Reading a modelled interface, one edit at a time: a minibinder for a DUF4214 domain-containing protein

The target is a DUF4214 domain-containing protein from Burkholderiales, and the sequence used may be one domain of it.

Target sequence: MTGLISTTLRCFKNALGLHAPEAPAPRLNLGCGHDYREGYVNIDLNSAHRVDLQSDVADLRAIADNSCTEVLAQDVLEHLGRHRSQTALREWNRVLQSGGALFLRVPSLLDLLGLLQHPDWQSYEQQKRLIQCLYGTQGYEGDFHLNGYTETTLRQELADAGFTITRLDVEDGWLFTVTAYKTRHAPPDPILSTDSDQAFLEQAYLRLLGREPDASGLQHYLALLAQGIDREAVLDTIAQSEESRHRHAPEDKYA

The binder is a minibinder of 91 residues.

Starting binder sequence: MTRAEKVLAEAEKELKKYEKLRPKLKKIEDSGDFSAFSKEDYEDIDEIGDDLKEIIKKVKKGKLHQYYSLIIAMYSNALNKYQKRYDEYMS

Computed backbone of the complex, before any changes:
Amino acid sequence: MTGLISTTLRCFKNALGLHAPEAPAPRLNLGCGHDYREGYVNIDLNSAHRVDLQSDVADLRAIADNSCTEVLAQDVLEHLGRHRSQTALREWNRVLQSGGALFLRVPSLLDLLGLLQHPDWQSYEQQKRLIQCLYGTQGYEGDFHLNGYTETTLRQELADAGFTITRLDVEDGWLFTVTAYKTRHAPPDPILSTDSDQAFLEQAYLRLLGREPDASGLQHYLALLAQGIDREAVLDTIAQSEESRHRHAPEDKYA
Amino acid sequence: MTRAEKVLAEAEKELKKYEKLRPKLKKIEDSGDFSAFSKEDYEDIDEIGDDLKEIIKKVKKGKLHQYYSLIIAMYSNALNKYQKRYDEYMS
């Protein structure tokens, strides 16, 4: 019978003077799934896995700024949509101390394309397996790939999120493996953590449209958020709206 | 809400969960049935209760620590596992 309190948790409570001595700063294993690691805070949204903390990897609200020495994120980032993946990188930056390490693994789109074209990989079963690496297994455990990376996009998005890459390799011919360090504090946009969806929308409208939401706009976006659409996607939708683009057009500057 | 107020609310919420669950577990413990929860499991949940009370005490005295929210969240996860196992035992 597996114990209900992890060794990592016992170390933390000792550091807080509940049982001295001081515990080391946390190391996070994000999206751990079946890869539970001793000495880490093992985090996954799926509570059927052995985890220390059930949490969204893009919203680590229980973890303070600048408090962790290491974030391990293997086979996680591709399961987030294109907007939320950028938020996740900034959230991982937020929780890392300055100089803290990020170890990332994610599929390489161009290397997978290379394998799809490779003479040794032309059988139906091989091609289907490579396609599965692109899109996920799509089984009942939720292995859906919602975003993809090239070296260009990965380097840019890590830099935007305050990381400096010291190693970028391709493992097994199709997996980026990255070692990066937090060299700039680059937390998520604070609007994303607004307490209520209505308050979030009020702030988004003010920022992007210069006004309060009207009743129909508020009802529309509240319904989308209730259906599980990410706040990041709502921000992007408002930012791409005709009203937002018109507000920033040069002609609008002449009264 | 201040960070101290958020931590206090988090700890008080989890302490209430512990206080509702622990008497139910005590009935099993007193029956001598260790099939669902070992002696160590009972000792561990009592440590959760004690630690939540200590965090509340320290925060009310103005002694806030950056790891309190993480500890409370990990205890919340542990209490959910205790509750799930209790529910399975009773089904």
């Amino acid at each position: 019978m597996t114990g209900l309190i992890s060794t990592t948790l016992r170390c933390f409570k000792n550091a807080l003077g509940l049982h001295a001595p001081e515990a080391p700063a946390p190391r996070l294993n994000l999206g751990c799934g079946h890869d539970y690691r001793e000495g880490y805070v093992n985090i996954d949204l799926n509570s059927a896995h052995r985890v220390d903390l059930q949490s969204d990897v893009a919203d680590l609200r229980a973890i303070a700024d600048n408090s962790c020495t290491e974030v391990l994120a293997q086979d996680v980032l591709e399961h987030l949509g294109r907007h939320r993946s950028q938020t996740a990188l900034r959230e991982w930056n937020r929780v890392l101390q300055s100089g803290g390490a990020l170890f990332l693994r994610v599929p390489s789109l161009l290397d997978l394309l290379g394998l799809l074209q490779h003479p040794d990989w032309q059988s139906y079963e091989q091609q289907k397996r490579l396609i599965q690496c692109l899109y996920g297994t799509q089984g009942y455990e939720g292995d859906f790939h919602l975003n993809g990376y090239t070296e260009t996009t990965l380097r840019q998005e890590l830099a935007d999120a305050g990381f400096t890459i010291t190693r970028l390799d391709v493992e097994d011919g199709w997996l980026f493996t990255v070692t990066a360090y937090k060299t700039r504090h680059a937390p998520p946009d604070p609007i994303l953590s607004t307490d209520s969806d209505q308050a979030f929308l009020e702030q988004a409208y003010l920022r992007l449209l210069g006004r309060e939401p009207d009743a129909s706009g508020l009802q529309h976006y509240l319904a989308l958020l209730a259906q599980g659409i990410d706040r990041e996607a709502v921000l992007d939708t408002i930012a791409q709206s005709e009203e937002s683009r018109h507000r920033h057009a040069p002609e609008d500057k002449y009264a | 809400m201040t960070r101290a107020e958020k931590v206090l609310a988090e700890a008080e919420k989890e302490l209430k969960k512990y206080e509702k669950l622990r008497p139910k577990l005590k009935k099993i413990e007193d029956s001598g049935d260790f099939s669902a929860f070992s002696k160590e499991d009972y000792e561990d949940i009592d440590e959760i209760g004690d630690d939540l009370k200590e965090i509340i005490k320290k925060v009310k005295k103005g002694k806030l620590h950056q790891y309190y929210s993480l500890i409370i969240a990990m205890y919340s996860n542990a209490l959910n596992k205790y509750q799930k196992r209790y529910d399975e035992y009773m089904s």

Everything below is computed, the structures and the outcomes alike: each verdict comes from a structure prediction model's score for the interface, and no assay was run.

The first mutant carried Y67H. Tyr67 of the binder sits in its third helix, where it lay against the target's Phe12, Leu16, Pro26 and Ser67, and its side chain hydrogen-bonded to the backbone of Ser67. The edit is expected to enhance affinity, and the mutant became the current lead. In the model His67 kept all four neighbours but gave up the hydrogen bond, so the listed contacts do not account for the gain. One possible inference is that a smaller, more polar ring suits this partly polar site better than the phenol did.

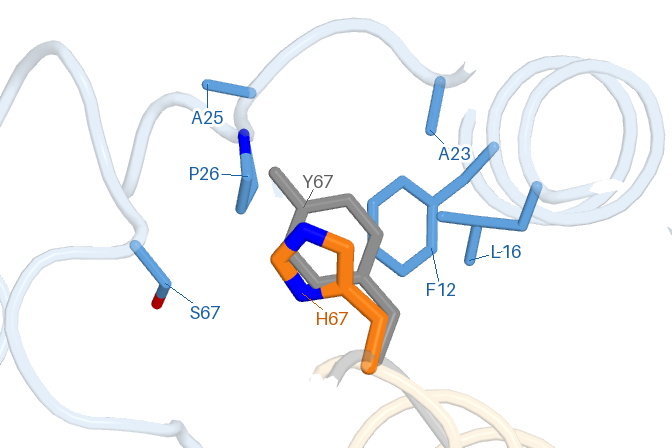
Y67H in close-up, with the old side chain in gray, the new one in orange and the target's Phe12, Leu16, Ala23, Ala25, Pro26 and Ser67 in blue. Only one of the repeated predictions is pictured each time, with dashes for its possible hydrogen bonds; the description keeps to bonds found in a majority of the models.

Next came Q66H, made on that lead. Gln66 is in the binder's loop just before the third helix, and it made only slight contact with the target's Ala64, Asp65 and Ser67. The mutant ranked worse, and the lead stayed as it was. His66 settled against the target's Ala64. Elsewhere, the binder's Lys81 gained a hydrogen bond to the backbone of the target's His49, while its Tyr75 lost contact with the target's Lys13 and its Arg85 lost contact with the target's Leu4. Those distant losses may have outweighed the local gain, though the contacts do not settle the matter.

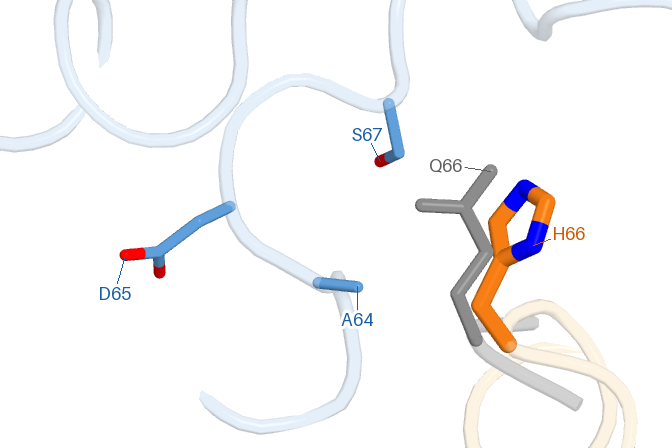
Q66H in close-up, with the target's Ala64, Asp65 and Ser67.

The third mutant tested M74F. Met74, in the binder's third helix, rested against the target's Leu9 and Val41, both hydrophobic. This edit is predicted to be severely damaging, and it was not carried forward. The model could not place Phe74 with confidence, so there are no new contacts to read. Both side chains are hydrophobic, which suggests that polarity was not the problem; the bulk and stiffness of the aromatic ring may have been.

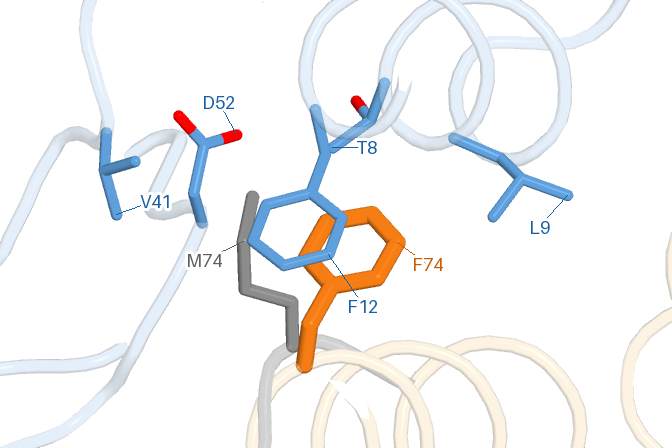
M74F in close-up, with the target's Thr8, Leu9, Phe12, Val41 and Asp52.

E54M followed. Glu54, in the binder's second helix, had no steady contact with the target. The mutant ranked level with the current lead, which was therefore kept. Met54 did find a hydrophobic neighbour, the target's Leu18, but the binder's His67 lost its contacts with the target's Phe12 and Ser67. A gain in one place and a loss in another may roughly have cancelled out.

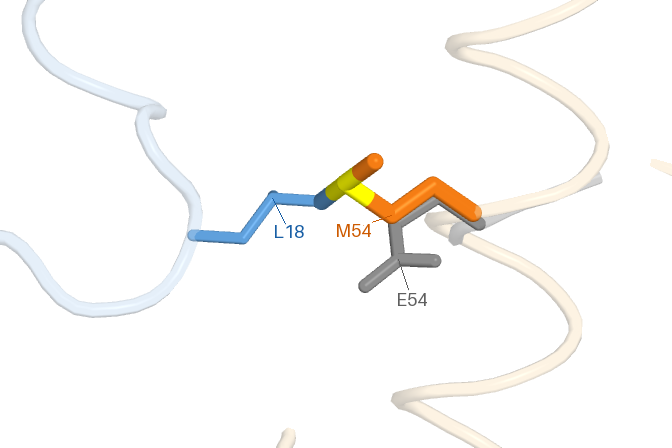
E54M in close-up, with the target's Leu18.

The next mutant joined two neighbouring edits in the binder's third helix, A73V + M74K. Ala73 only grazed the target's Leu53 and Ala62, while Met74 lay against Leu9 and Val41 of the target. The modelled interface deteriorated badly, and the lead did not change. Neither new side chain was placed with confidence. A positive charge facing Leu9 and Val41 is a plausible cause, but with two edits made together, this mutant cannot show how much each one contributed.

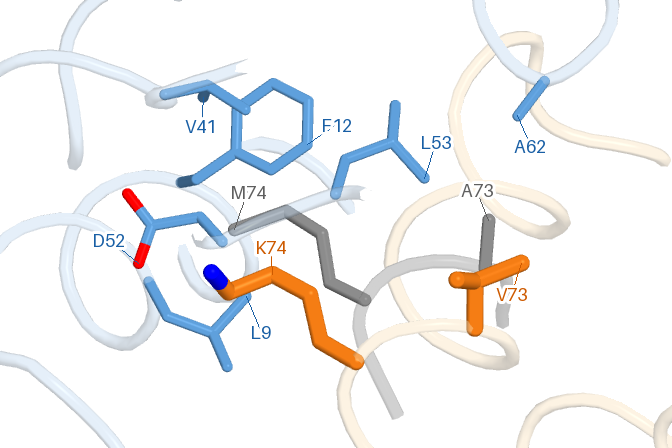
A73V + M74K in close-up, with the target's Leu9, Phe12, Val41, Asp52, Leu53 and Ala62.

Another pair was E47L + M74Q. Glu47, in the binder's second helix, formed salt bridges with the target's Arg10 and Lys13 and also lay against Lys13. Met74 held its place by the target's Leu9 and Val41. Together the edits are expected to reduce affinity by a large margin, so the lead was retained. Again the model gave no trustworthy placement for either new residue. Leucine removes a negative charge from beside two basic residues, and glutamine puts a polar group where a hydrophobic one had been; either change could have hurt, and this mutant does not separate them.

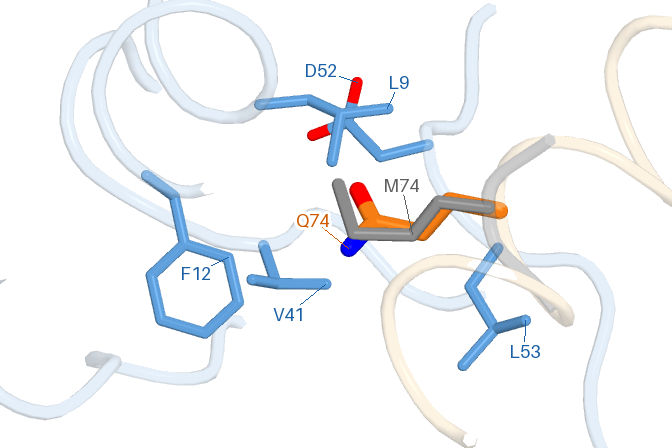
The M74Q edit in close-up, with the target's Leu9, Phe12, Val41, Asp52 and Leu53.

The following mutant carried D51G + H65N. Asp51, in the binder's second helix, made a salt bridge with the target's Lys13 and touched its Leu18. His65, in the loop before the third helix, lay against the target's Leu16. The modelled interface improved, and this mutant became the current lead. Locally, little contact was left: Gly51 only brushed the target's Leu16, and Asn65 had no steady partner. The binder's Lys81 also lost its hydrogen bond to the backbone of the target's Val51, its Leu70 lost Phe12, and its Arg85 lost Leu4. On the other side, the binder's Glu40 and Asp44 both came up against the target's Gly3, and Asp44 gained a hydrogen bond to the backbone of Leu4. Those new contacts may have contributed, but the contacts as a whole do not clearly explain the gain, and the two edits cannot be credited separately.

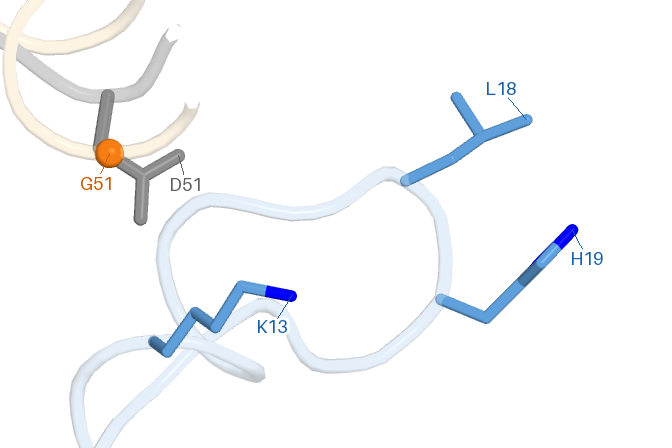
The D51G edit in close-up, with the target's Lys13, Leu18 and His19.

S38R + D44N was tried on this new lead. Ser38, in a binder loop, hydrogen-bonded through its side chain to the backbone of the target's Met1. Asp44, in the second helix, touched the target's Gly3 and Ile5, hydrogen-bonded to the backbone of Leu4 and formed a salt bridge with Arg10. The pair is predicted to be tolerated, with no real change in rank, and it was not adopted. Arg38 found no steady contact. Asn44 stayed beside Ile5 and made a hydrogen bond to Arg10, which may have partly made up for the lost salt bridge.

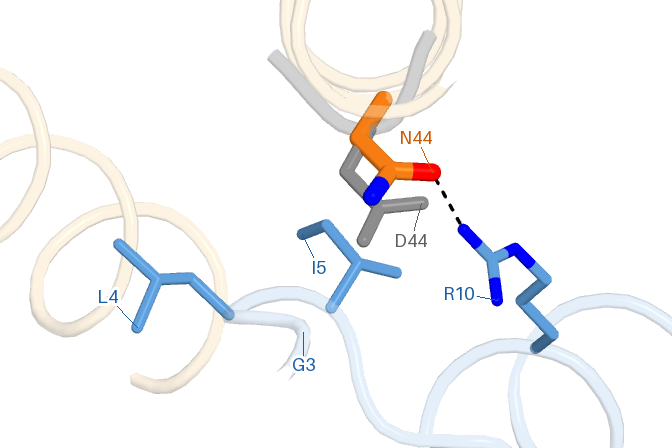
The D44N edit in close-up, with the target's Gly3, Leu4, Ile5 and Arg10.

N77T was the next edit. Asn77, in the binder's third helix, hydrogen-bonded to the backbone of the target's Val51 and Asp52 and lay against Asp52 and Leu53. This change is predicted to be advantageous, and the mutant took over as the current lead. Thr77 touched the target's Asp52, Leu53 and Gln54 and hydrogen-bonded to the backbone of Gln54. The binder's Leu70 regained Phe12, its Ala78 reached Leu4, and its Lys81 hydrogen-bonded to the backbone of Ser47, although Glu40 lost Gly3. Threonine carries both a methyl and a hydroxyl group, so it can make hydrophobic contact and still hydrogen-bond, which may be what suits this spot.

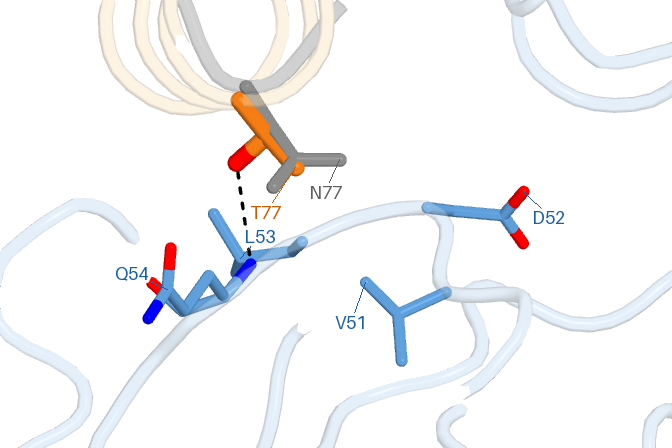
N77T in close-up, with the target's Val51, Asp52, Leu53 and Gln54.

M74K was then made by itself. In the current lead, Met74 of the binder touched the target's Leu9, Val41 and Asp52. The mutant ranked far lower, and the lead was kept. Lys74 lay against Phe12 and Asp52 of the target, having left Leu9 and Val41. The binder's Leu70 and Ile71 both lost Phe12, and its Tyr75 lost Ile5. Even with acidic Asp52 nearby, a charged side chain appears to be a poor replacement for a hydrophobic one here. The result also shows that lysine at this position is enough to do great harm without A73V, whose own effect remains unknown.

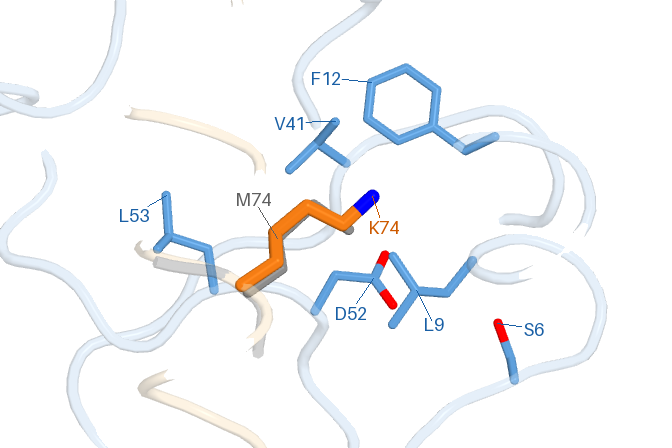
M74K in close-up, with the target's Ser6, Leu9, Phe12, Val41, Asp52 and Leu53.

In K58F, the edited residue was Lys58 of the binder's second helix, whose side chain hydrogen-bonded to the backbone of the target's Leu16. The modelled interface was essentially unchanged, so the edit was not taken up. Phe58 exchanged that hydrogen bond for contact with the target's Leu18. Farther away, the binder's Tyr75 lost Ile5, its Ala78 lost Leu4, and its Lys81 lost the hydrogen bond to the backbone of Ser47. The new hydrophobic contact may have offset these losses.

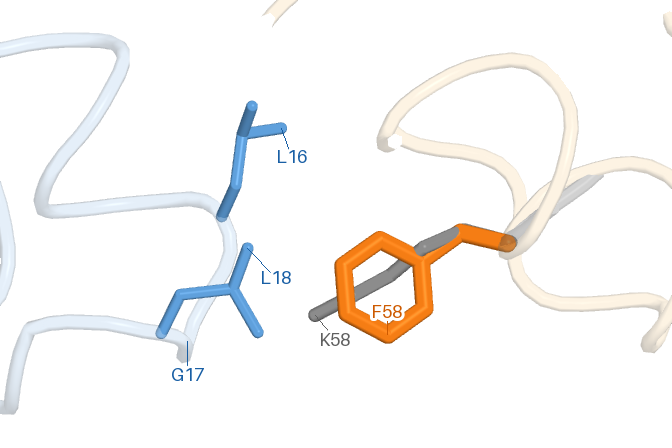
K58F in close-up, with the target's Leu16, Gly17 and Leu18.

E47H returned to Glu47 of the binder's second helix, which in the current lead formed a salt bridge with the target's Arg10. The edit is predicted to be highly damaging, and the lead stood. His47 made only marginal contact with the target's Lys13, and the binder's Leu70 and Ala78 lost Phe12 and Leu4. The likeliest reason is the missing negative charge: the target is basic here, and histidine cannot replace the carboxylate.

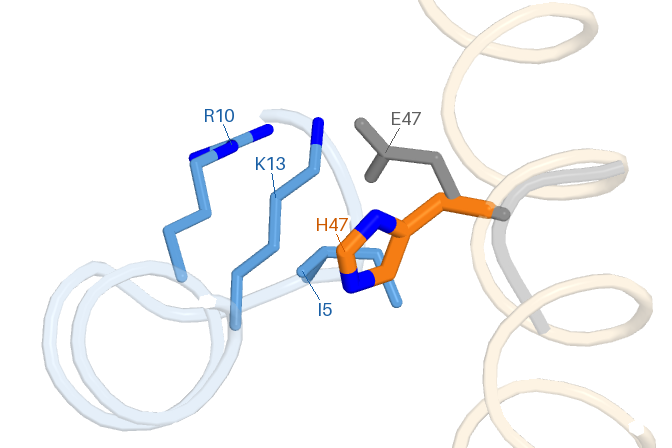
E47H in close-up, with the target's Ile5, Arg10 and Lys13.

H67W changed a residue introduced earlier. His67 of the binder now lay against the target's Phe12 and Pro26. The mutant ranked worse than the current lead and was dropped. Trp67 touched Ala25, Pro26 and Ser67 of the target but no longer Phe12. The binder's Asp44 gained a hydrogen bond to the backbone of Ile5, while its Ile71 lost Leu16 and its Ala78 lost Leu4. A large aromatic side chain is probably too bulky to keep the earlier arrangement.

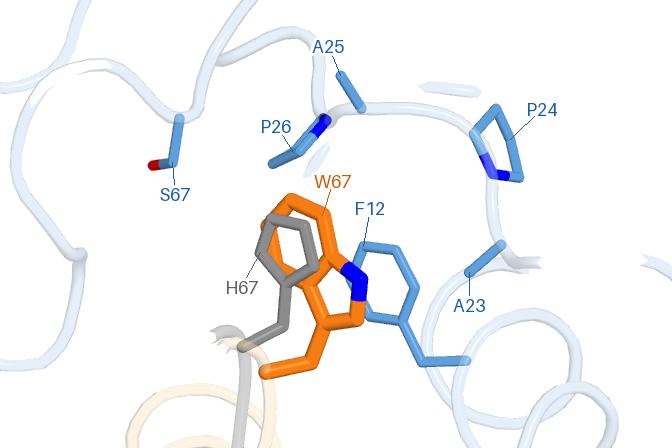
H67W in close-up, with the target's Phe12, Ala23, Pro24, Ala25, Pro26 and Ser67.

H67N was made at the same position, with His67 again starting beside the target's Phe12 and Pro26. Its rank matched that of the current lead, which was kept. Asn67 held on to Pro26 alone. Around it, the binder's Ile55 gained Leu16, its Gln66 gained Ser67, and its Lys81 gained a hydrogen bond to the backbone of Val51; its Leu70 lost Phe12, its Ile71 lost Leu16, and its Tyr75 lost Ile5. A small polar side chain seems to serve about as well as histidine.

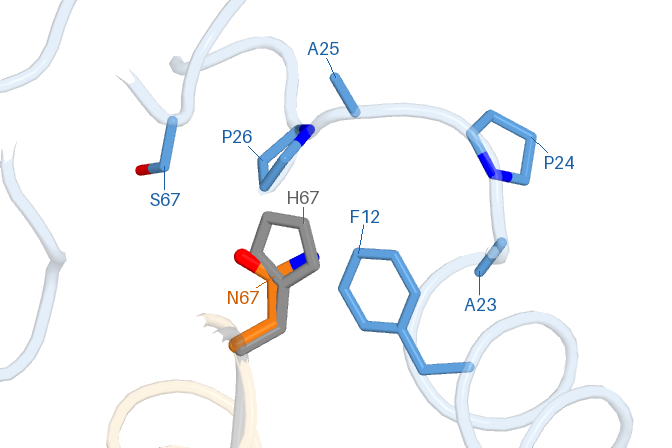
H67N in close-up, with the target's Phe12, Ala23, Pro24, Ala25, Pro26 and Ser67.

That was the last mutant, and the best design is the lead set by N77T. It differs from the start by Y67H + D51G + H65N + N77T and ranks far higher than the starting design.

Final binder sequence: MTRAEKVLAEAEKELKKYEKLRPKLKKIEDSGDFSAFSKEDYEDIDEIGDGLKEIIKKVKKGKLNQHYSLIIAMYSTALNKYQKRYDEYMS

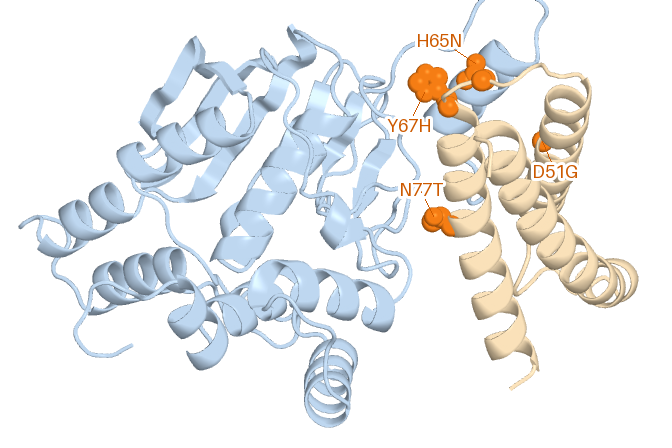
The whole final complex, with the target in pale blue, the binder in pale orange and the side chains that differ from the start as orange spheres.

The predictions favor a binder that meets this target with a hydrophobic third helix and an acidic second one. At position 74, facing the target's Leu9 and Val41, they favor methionine: phenylalanine and lysine each ranked far worse alone, and glutamine did so alongside E47L. At position 47, near the target's Arg10 and Lys13, they favor glutamate; histidine alone was very costly, and leucine fared as badly alongside M74Q. Asp44 also pairs with Arg10, but asparagine was tolerated there in company with S38R, so the need for a charge at 44 is less certain.

At position 67, beside the target's Pro26, histidine ranked above tyrosine and tryptophan and level with asparagine, so a modest polar side chain is favored over a larger aromatic one. Position 77 favors threonine over asparagine, close to the target's Asp52, Leu53 and Gln54. Gly51 and Asn65 helped as a pair, with their shares unknown. Gln66 is better left alone than changed to histidine, while positions 54 and 58 accepted hydrophobic replacements without gain. The binder's Ile48, Leu70, Ile71, Tyr75 and Tyr82 also line the final modelled interface, but none was varied, so their importance is inferred from contacts only. Above all, the predictions advise against putting charge or an aromatic ring at position 74, or giving up the acid at 47.